The target is Cmr5, a CRISPR type III-B/RAMP module-associated protein from Chlorobiaceae.

Target sequence: MHKKHKENIEAVTKMSMHFLAEAIGQCPAGLESSTNRDIVFAVLGFQYGAVQSAAYVAGLREDASHGIAEDVVSRINGMDKERVLKFLALMPTLAEKQYPPIGIGGKAIIGFYNSATDEDKLATAGSLREILRQIDKA

Starting minibinder: MIEALLEFIRAFDDPDTDFRDFKDRKKVQKLFKKLIDAFKEENGGDEEKTYKFIRKLFKLLDKFVN

Predicted complex (target, then binder):
């Protein structure tokens, strides 16, 4: 593996983990791991979209991006690896179909790292909480 | 649309489908796309109805995974 390619994978992993921990931390405790199936898939979509955007900016190919997403999503949620593999397998199709949580997550992580102040960083990380509020109202 | 749904579920729930394998993932992705496209076409291209269908489908799939 090329040294720069490995460094980009590590950077995307670290940035994604940091951003997603912040976004989850703004949500009510346990909501992102709820038995509410609607919330679970929206949460996974948001996380997938964030990883894909960060990986795209870093110039990583789809294979590497997907592998990072599997790693990050598994670690962030403490989820069974097999369940993560099955649901993430569906995410590229949903991204192509513009499933909103994916795009929102992708924009949020870019906005987070482009923000000049901690206040703006917290605002962009709040995107996940807002998605969950919209699903809960429905 | 019912044929696309059954094709997708059979592949997704098949214990022989290896989600670590690129070829198997692409097969499942193609069947999932075919299902979404079929639903959207039958509903006049309505994006909101398609997203509601996807959410309901995932509730069903999560039961099969768990």

All structures and binding changes described here were predicted by computation, not observed in experiments.

The first step mutated binder Phe58 to Leu and Asp62 to Glu, both in helix 3. Phe58 had rested on target Phe41, Leu90 and Leu94, while Asp62 had touched Phe87 and formed salt bridges with Arg37 and Arg83. The variant was predicted to associate far more readily than the start and became the best design so far. Leu58 met target Phe41, Leu94 and Tyr99, and Glu62 lay against Arg37, Val40, Phe41 and Phe87 without its salt bridges. Binder Arg20 and Arg55 gained bridges to target Glu70 and Asp38. The helix may have seated better, though neither mutation can be credited alone.

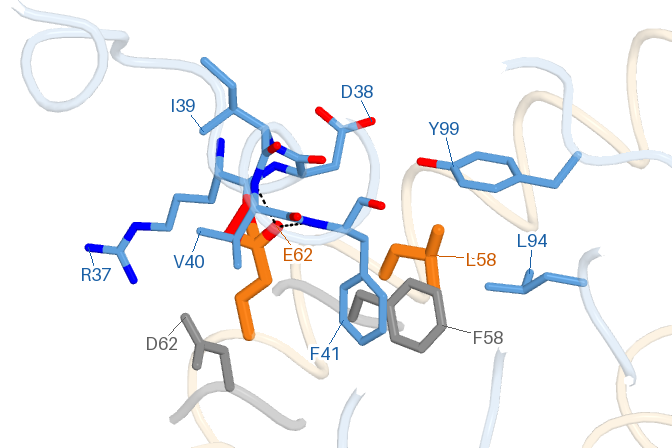
Phe58 to Leu and Asp62 to Glu near target Arg37, Phe41 and Leu94, with old side chains gray, new ones orange and target residues blue. Dashes in these pictures mark polar contacts in a single prediction; the text follows the consensus of the predictions, so the two can differ.

Next came Phe32 to Met, Leu58 to Asn and Val65 to Tyr. Phe32 had covered target Leu90, Thr93 and Leu94, Leu58 its hydrophobic patch, and Val65 target Arg83, Lys86 and Phe87. Computed against the best design so far, the outcome was strongly negative for binding. No reliable complex emerged, perhaps because three nonpolar contacts were disturbed at once.

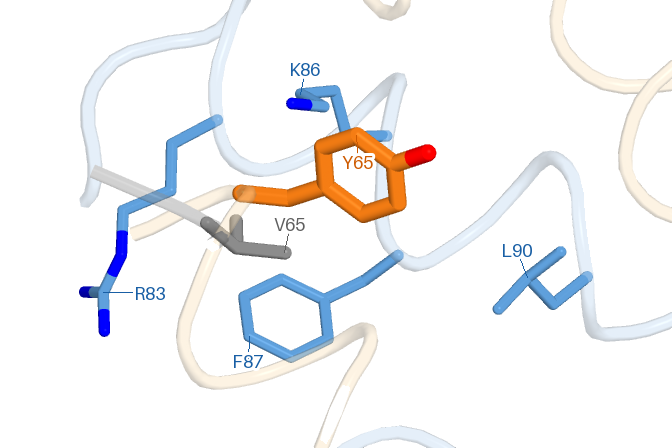
Val65 to Tyr, overlaid on the earlier pose, near target Arg83, Lys86 and Phe87.

The third step combined Arg20 to Tyr, Phe32 to Pro and Arg55 to Glu, replacing the partners of target Glu70, Leu90 and Asp38. With these in place, the binder was expected to hold much more loosely. Its placement was uncertain. Proline could have distorted helix 2, and Glu55 could have repelled target Asp38.

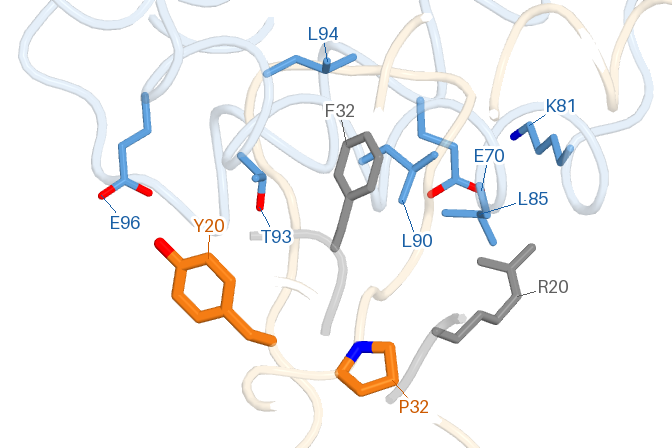
Arg20 to Tyr and Phe32 to Pro, overlaid on the earlier pose, near target Glu70, Leu85 and Leu90.

Arg55 to Ala then changed only the residue bridging to target Asp38. This variant was predicted to associate less readily. Alanine made no lasting contact, suggesting that a positive charge beside the aspartate was useful.

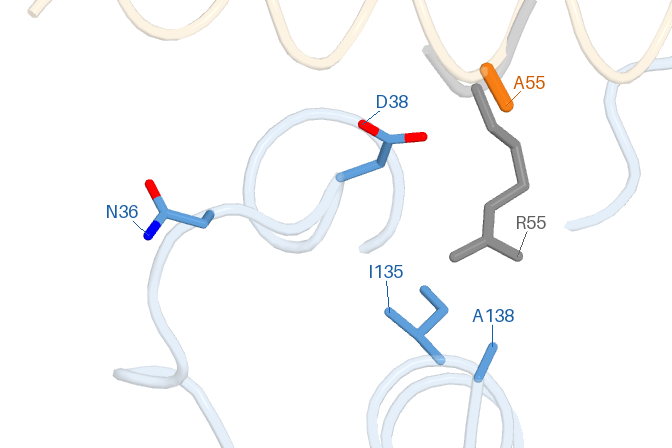
Arg55 to Ala near target Asn36 and Asp38.

Arg25 to Ser altered a helix 2 residue lying against target His66 and Ala89. The computed effect on binding was sharply negative. No dependable pose was found, and serine was probably too short to cover that surface.

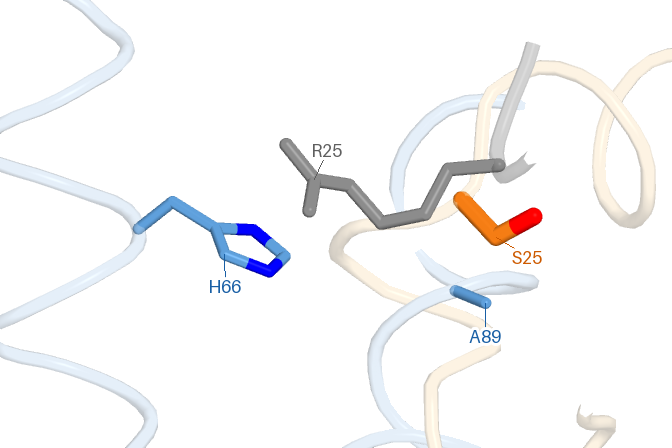
Arg25 to Ser, overlaid on the earlier pose, near target His66 and Ala89.

The sixth step joined Ile36 to Met, Asp37 to Val and Arg55 to Ala. Ile36 had leaned on target Lys97, Asp37 had paired with its charge, and Arg55 with Asp38. So mutated, the binder was predicted to bind far more loosely. Met36 only grazed target Thr93 and Lys97, and both salt bridges disappeared. The drop exceeded that for Ala55 alone, implicating the changes around Lys97.

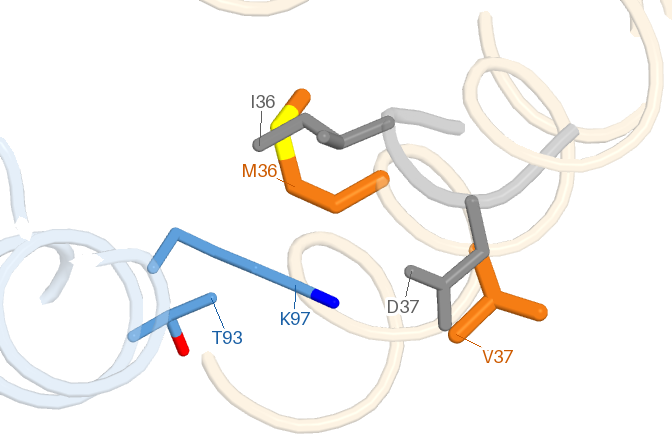
Ile36 to Met and Asp37 to Val near target Thr93 and Lys97.

Asp13 to Asn, Gln29 to Glu and Leu58 to Ala followed. Asp13 had brushed target Lys86, Gln29 had hydrogen-bonded to the backbone of Ala89, and Leu58 had touched Phe41, Leu94 and Tyr99. The variant was modelled as associating less readily. Glu29, lacking a side-chain donor, lost the bond to Ala89, and Ala58 retained only Phe41. Either loss could have been responsible.

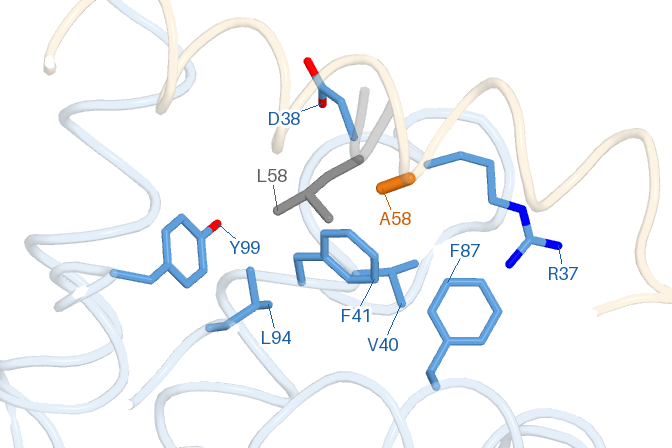
Leu58 to Ala near target Phe41, Leu94 and Tyr99.

Leu58 to His changed the same hydrophobic contact by itself. Relative to the best design so far, the computed outcome was very unfavorable. The binder could not be placed with confidence. A polar ring presumably suited this greasy patch poorly, although phenylalanine had been accommodated.

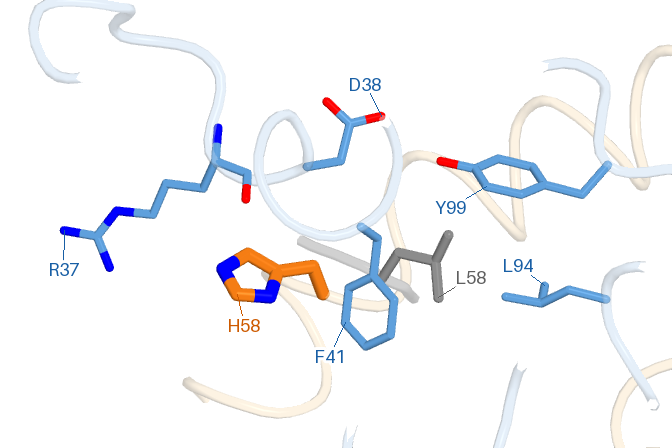
Leu58 to His, overlaid on the earlier pose, near target Phe41, Leu94 and Tyr99.

Ile36 to Ala shortened the side chain resting on target Lys97. With alanine there, predicted binding was much looser. Ala36 scarcely reached the lysine, and binder Gln29 lost its contacts with target Pro92 and Thr93. Isoleucine's branched bulk probably supported the lysine's hydrocarbon stem and steadied helix 2.

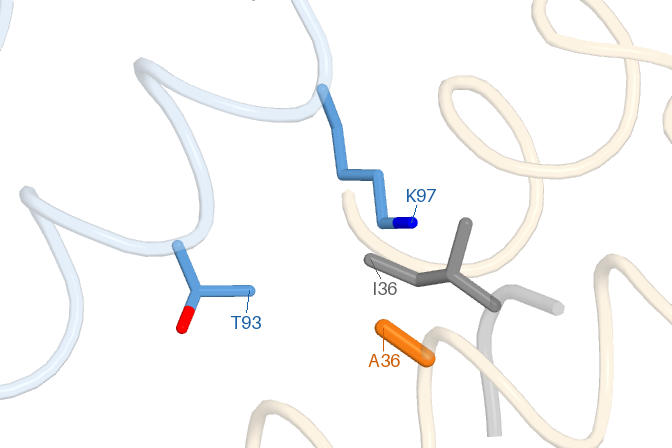
Ile36 to Ala near target Thr93 and Lys97.

Arg55 to Lys returned to the salt bridge with target Asp38. The variant was predicted to associate about as readily as the best design so far and was not kept. Lys55 made only slight contact with Asp38. Taken with the alanine result, this suggested that nearby positive charge mattered more than an exact pairing.

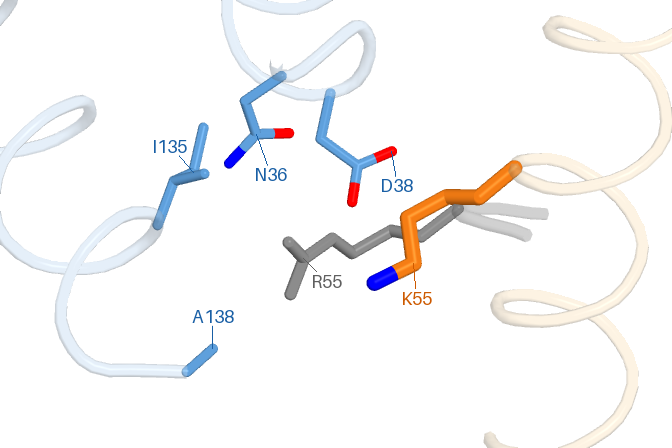
Arg55 to Lys near target Asn36 and Asp38.

Phe12 to His, in helix 1, replaced a ring lying on target Lys86 and Leu90. The computed result was strongly negative for binding. No trustworthy pose remained, so ring shape was apparently insufficient without phenylalanine's hydrophobicity.

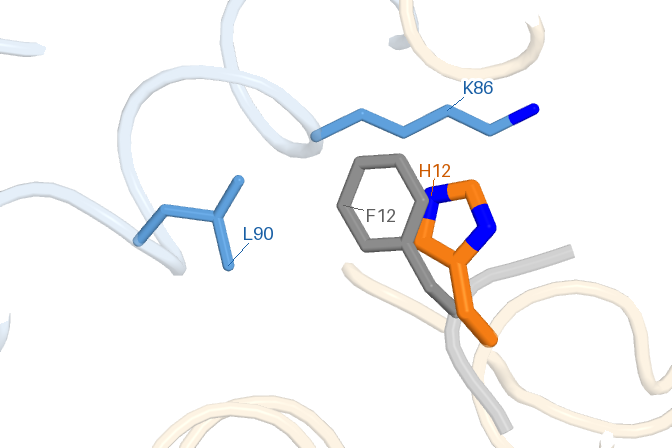
Phe12 to His, overlaid on the earlier pose, near target Lys86 and Leu90.

Lys40 to Gln changed a helix 2 residue with no lasting target contact. With this mutation, the binder was predicted to bind more tightly, and it became the best design so far. Gln40 lay against target Lys97 and hydrogen-bonded to it, while binder Ile54 gained contacts with target Leu94 and Tyr99. The neutral amide likely replaced a repelling charge with an acceptor.

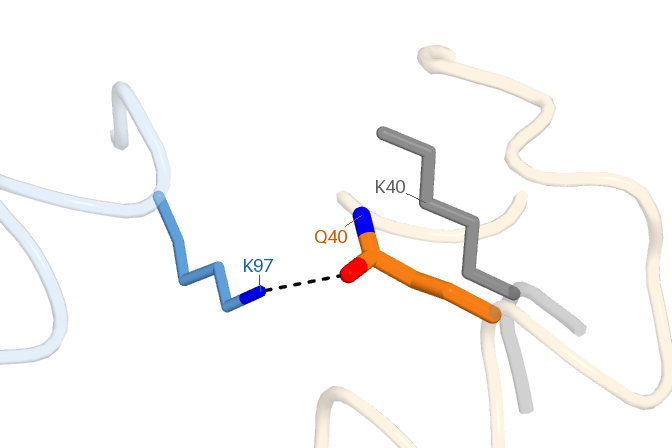
Lys40 to Gln near target Lys97.

The next step made Ala4 to Leu, Glu48 to Asp and Lys59 to Arg. Only Lys59 had engaged the target, touching Arg37 and Phe41 and bridging to Asp38. The variant was expected to associate far less readily. Arg59 kept only the Arg37 contact, and the other two positions still made none. The broader guanidinium may have fitted badly, though effects on the binder's fold could not be excluded.

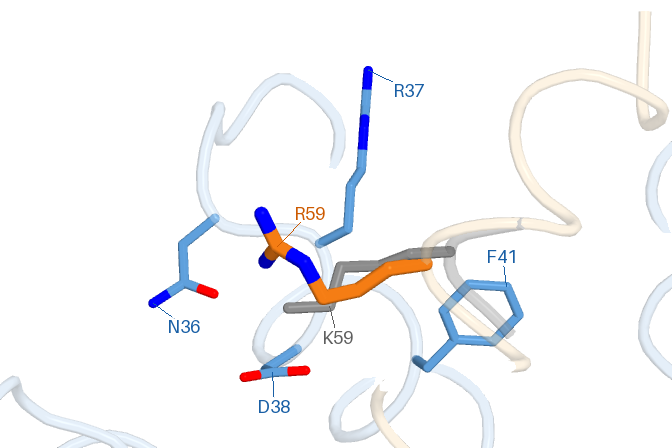
Lys59 to Arg near target Arg37, Asp38 and Phe41.

Phe19 to Leu was paired with Gln29 to Ala. Phe19, in a loop, had covered target Leu85, Lys86 and Ala89, and Gln29 had reached Pro92 and the Ala89 backbone. The computed outcome for binding was markedly negative. Leu19 kept all three neighbors, whereas Ala29 held only a backbone hydrogen bond to Thr93. This pointed toward the missing glutamine without isolating it.

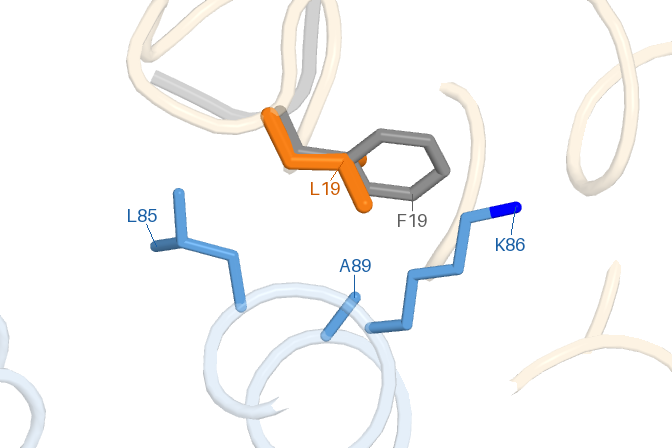
Phe19 to Leu near target Leu85, Lys86 and Ala89.

Glu62 to Asp, Phe64 to Leu and Asn66 to Gln then altered the binder's C-terminal end. In the best design so far, Glu62 bridged to target Arg37 and Arg83, the Phe64 backbone hydrogen-bonded to Lys86, and Asn66 brushed Arg83. With all three changes, predicted binding tightened, and they were carried forward. Asp62 kept both bridges and added a backbone hydrogen bond to Arg83, Leu64 lost contact, and Gln66 stayed peripheral. Binder Leu61 now reached target Phe87. The helix end may have settled more snugly, but no single cause stood out.

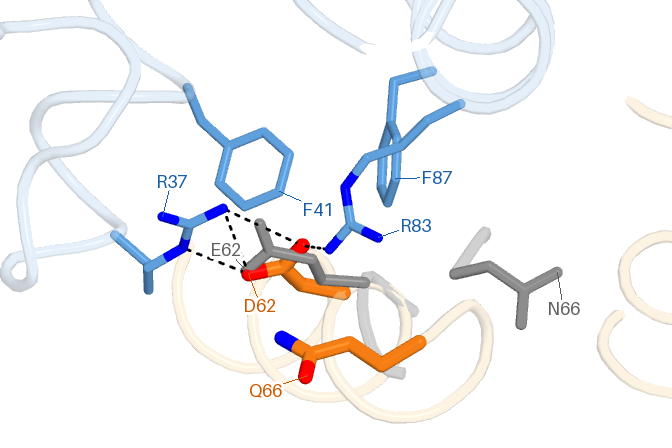
Glu62 to Asp and Asn66 to Gln near target Arg37, Arg83 and Phe87.

Gln40 to Leu and Asp62 to Asn replaced the partners of target Lys97 and of Arg37 and Arg83, respectively. The variant was predicted to associate much less readily. Leu40 made no steady contact, and Asn62 offered just a hydrogen bond to Arg83. These basic residues seemed to favor an acceptor at 40 and a full negative charge at 62.

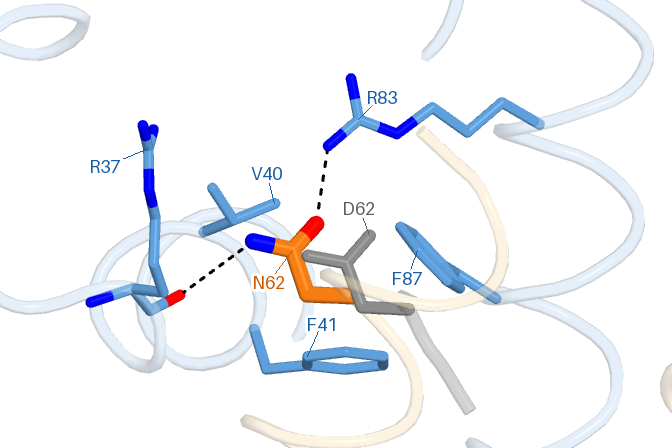
Asp62 to Asn near target Arg37 and Arg83.

Tyr51 to Phe removed the hydroxyl from a ring lying on target Tyr99 and Pro100. The computed outcome was essentially flat for binding, and tyrosine stayed. Phe51 met target Gln98 and Pro100, suggesting that the hydroxyl was dispensable. Binder Arg55 lost its bridge to target Asp38 at no evident cost.

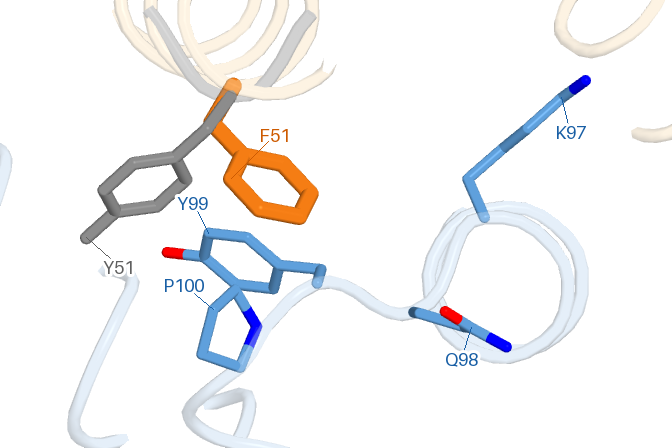
Tyr51 to Phe near target Gln98, Tyr99 and Pro100.

Phe19 to Met, Gln29 to Ile and Ile36 to Glu together changed the residues on target Leu85, Ala89 and Lys97. With these installed, the binder was expected to bind far more loosely. No convincing complex formed in the model. Losing Gln29's donor and Ile36's nonpolar bulk plausibly outweighed any attraction between Glu36 and target Lys97.

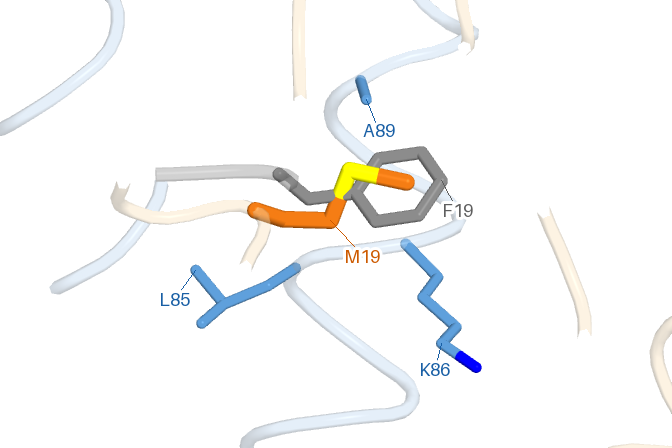
Phe19 to Met, overlaid on the earlier pose, near target Leu85, Lys86 and Ala89.

The best design overall carried Lys40 to Gln, Phe58 to Leu, Phe64 to Leu and Asn66 to Gln, with Asp62 restored. It was predicted to bind far better than the start, through a confidently modelled interface.

Final sequence: MIEALLEFIRAFDDPDTDFRDFKDRKKVQKLFKKLIDAFQEENGGDEEKTYKFIRKLLKLLDKLVQ

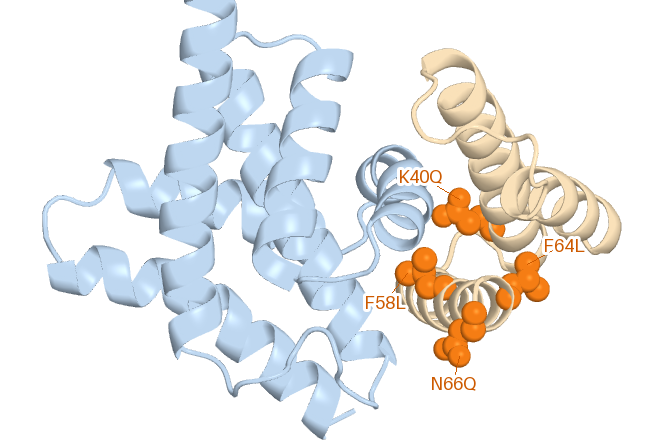
The final complex, with the target pale blue, the binder pale orange and side chains differing from the start as orange spheres.

The predictions favored a nonpolar center, with binder Phe12, Phe32 and Leu58 covering target Phe41, Phe87, Leu90 and Leu94. Around it, they favored Arg25 against target His66 and Ala89, a Gln29 donor for the Ala89 backbone, and Ile36, Asp37 and Gln40 surrounding target Lys97. Helix 3 did best with an acid at 62 facing target Arg37 and Arg83, Lys59 and a positive residue at 55 near target Asp38, and either tested aromatic ring at 51. The clearest things to avoid were histidine at the hydrophobic positions 12 and 58, short side chains at 25, 36 and 55, and a lysine at 40 beside target Lys97.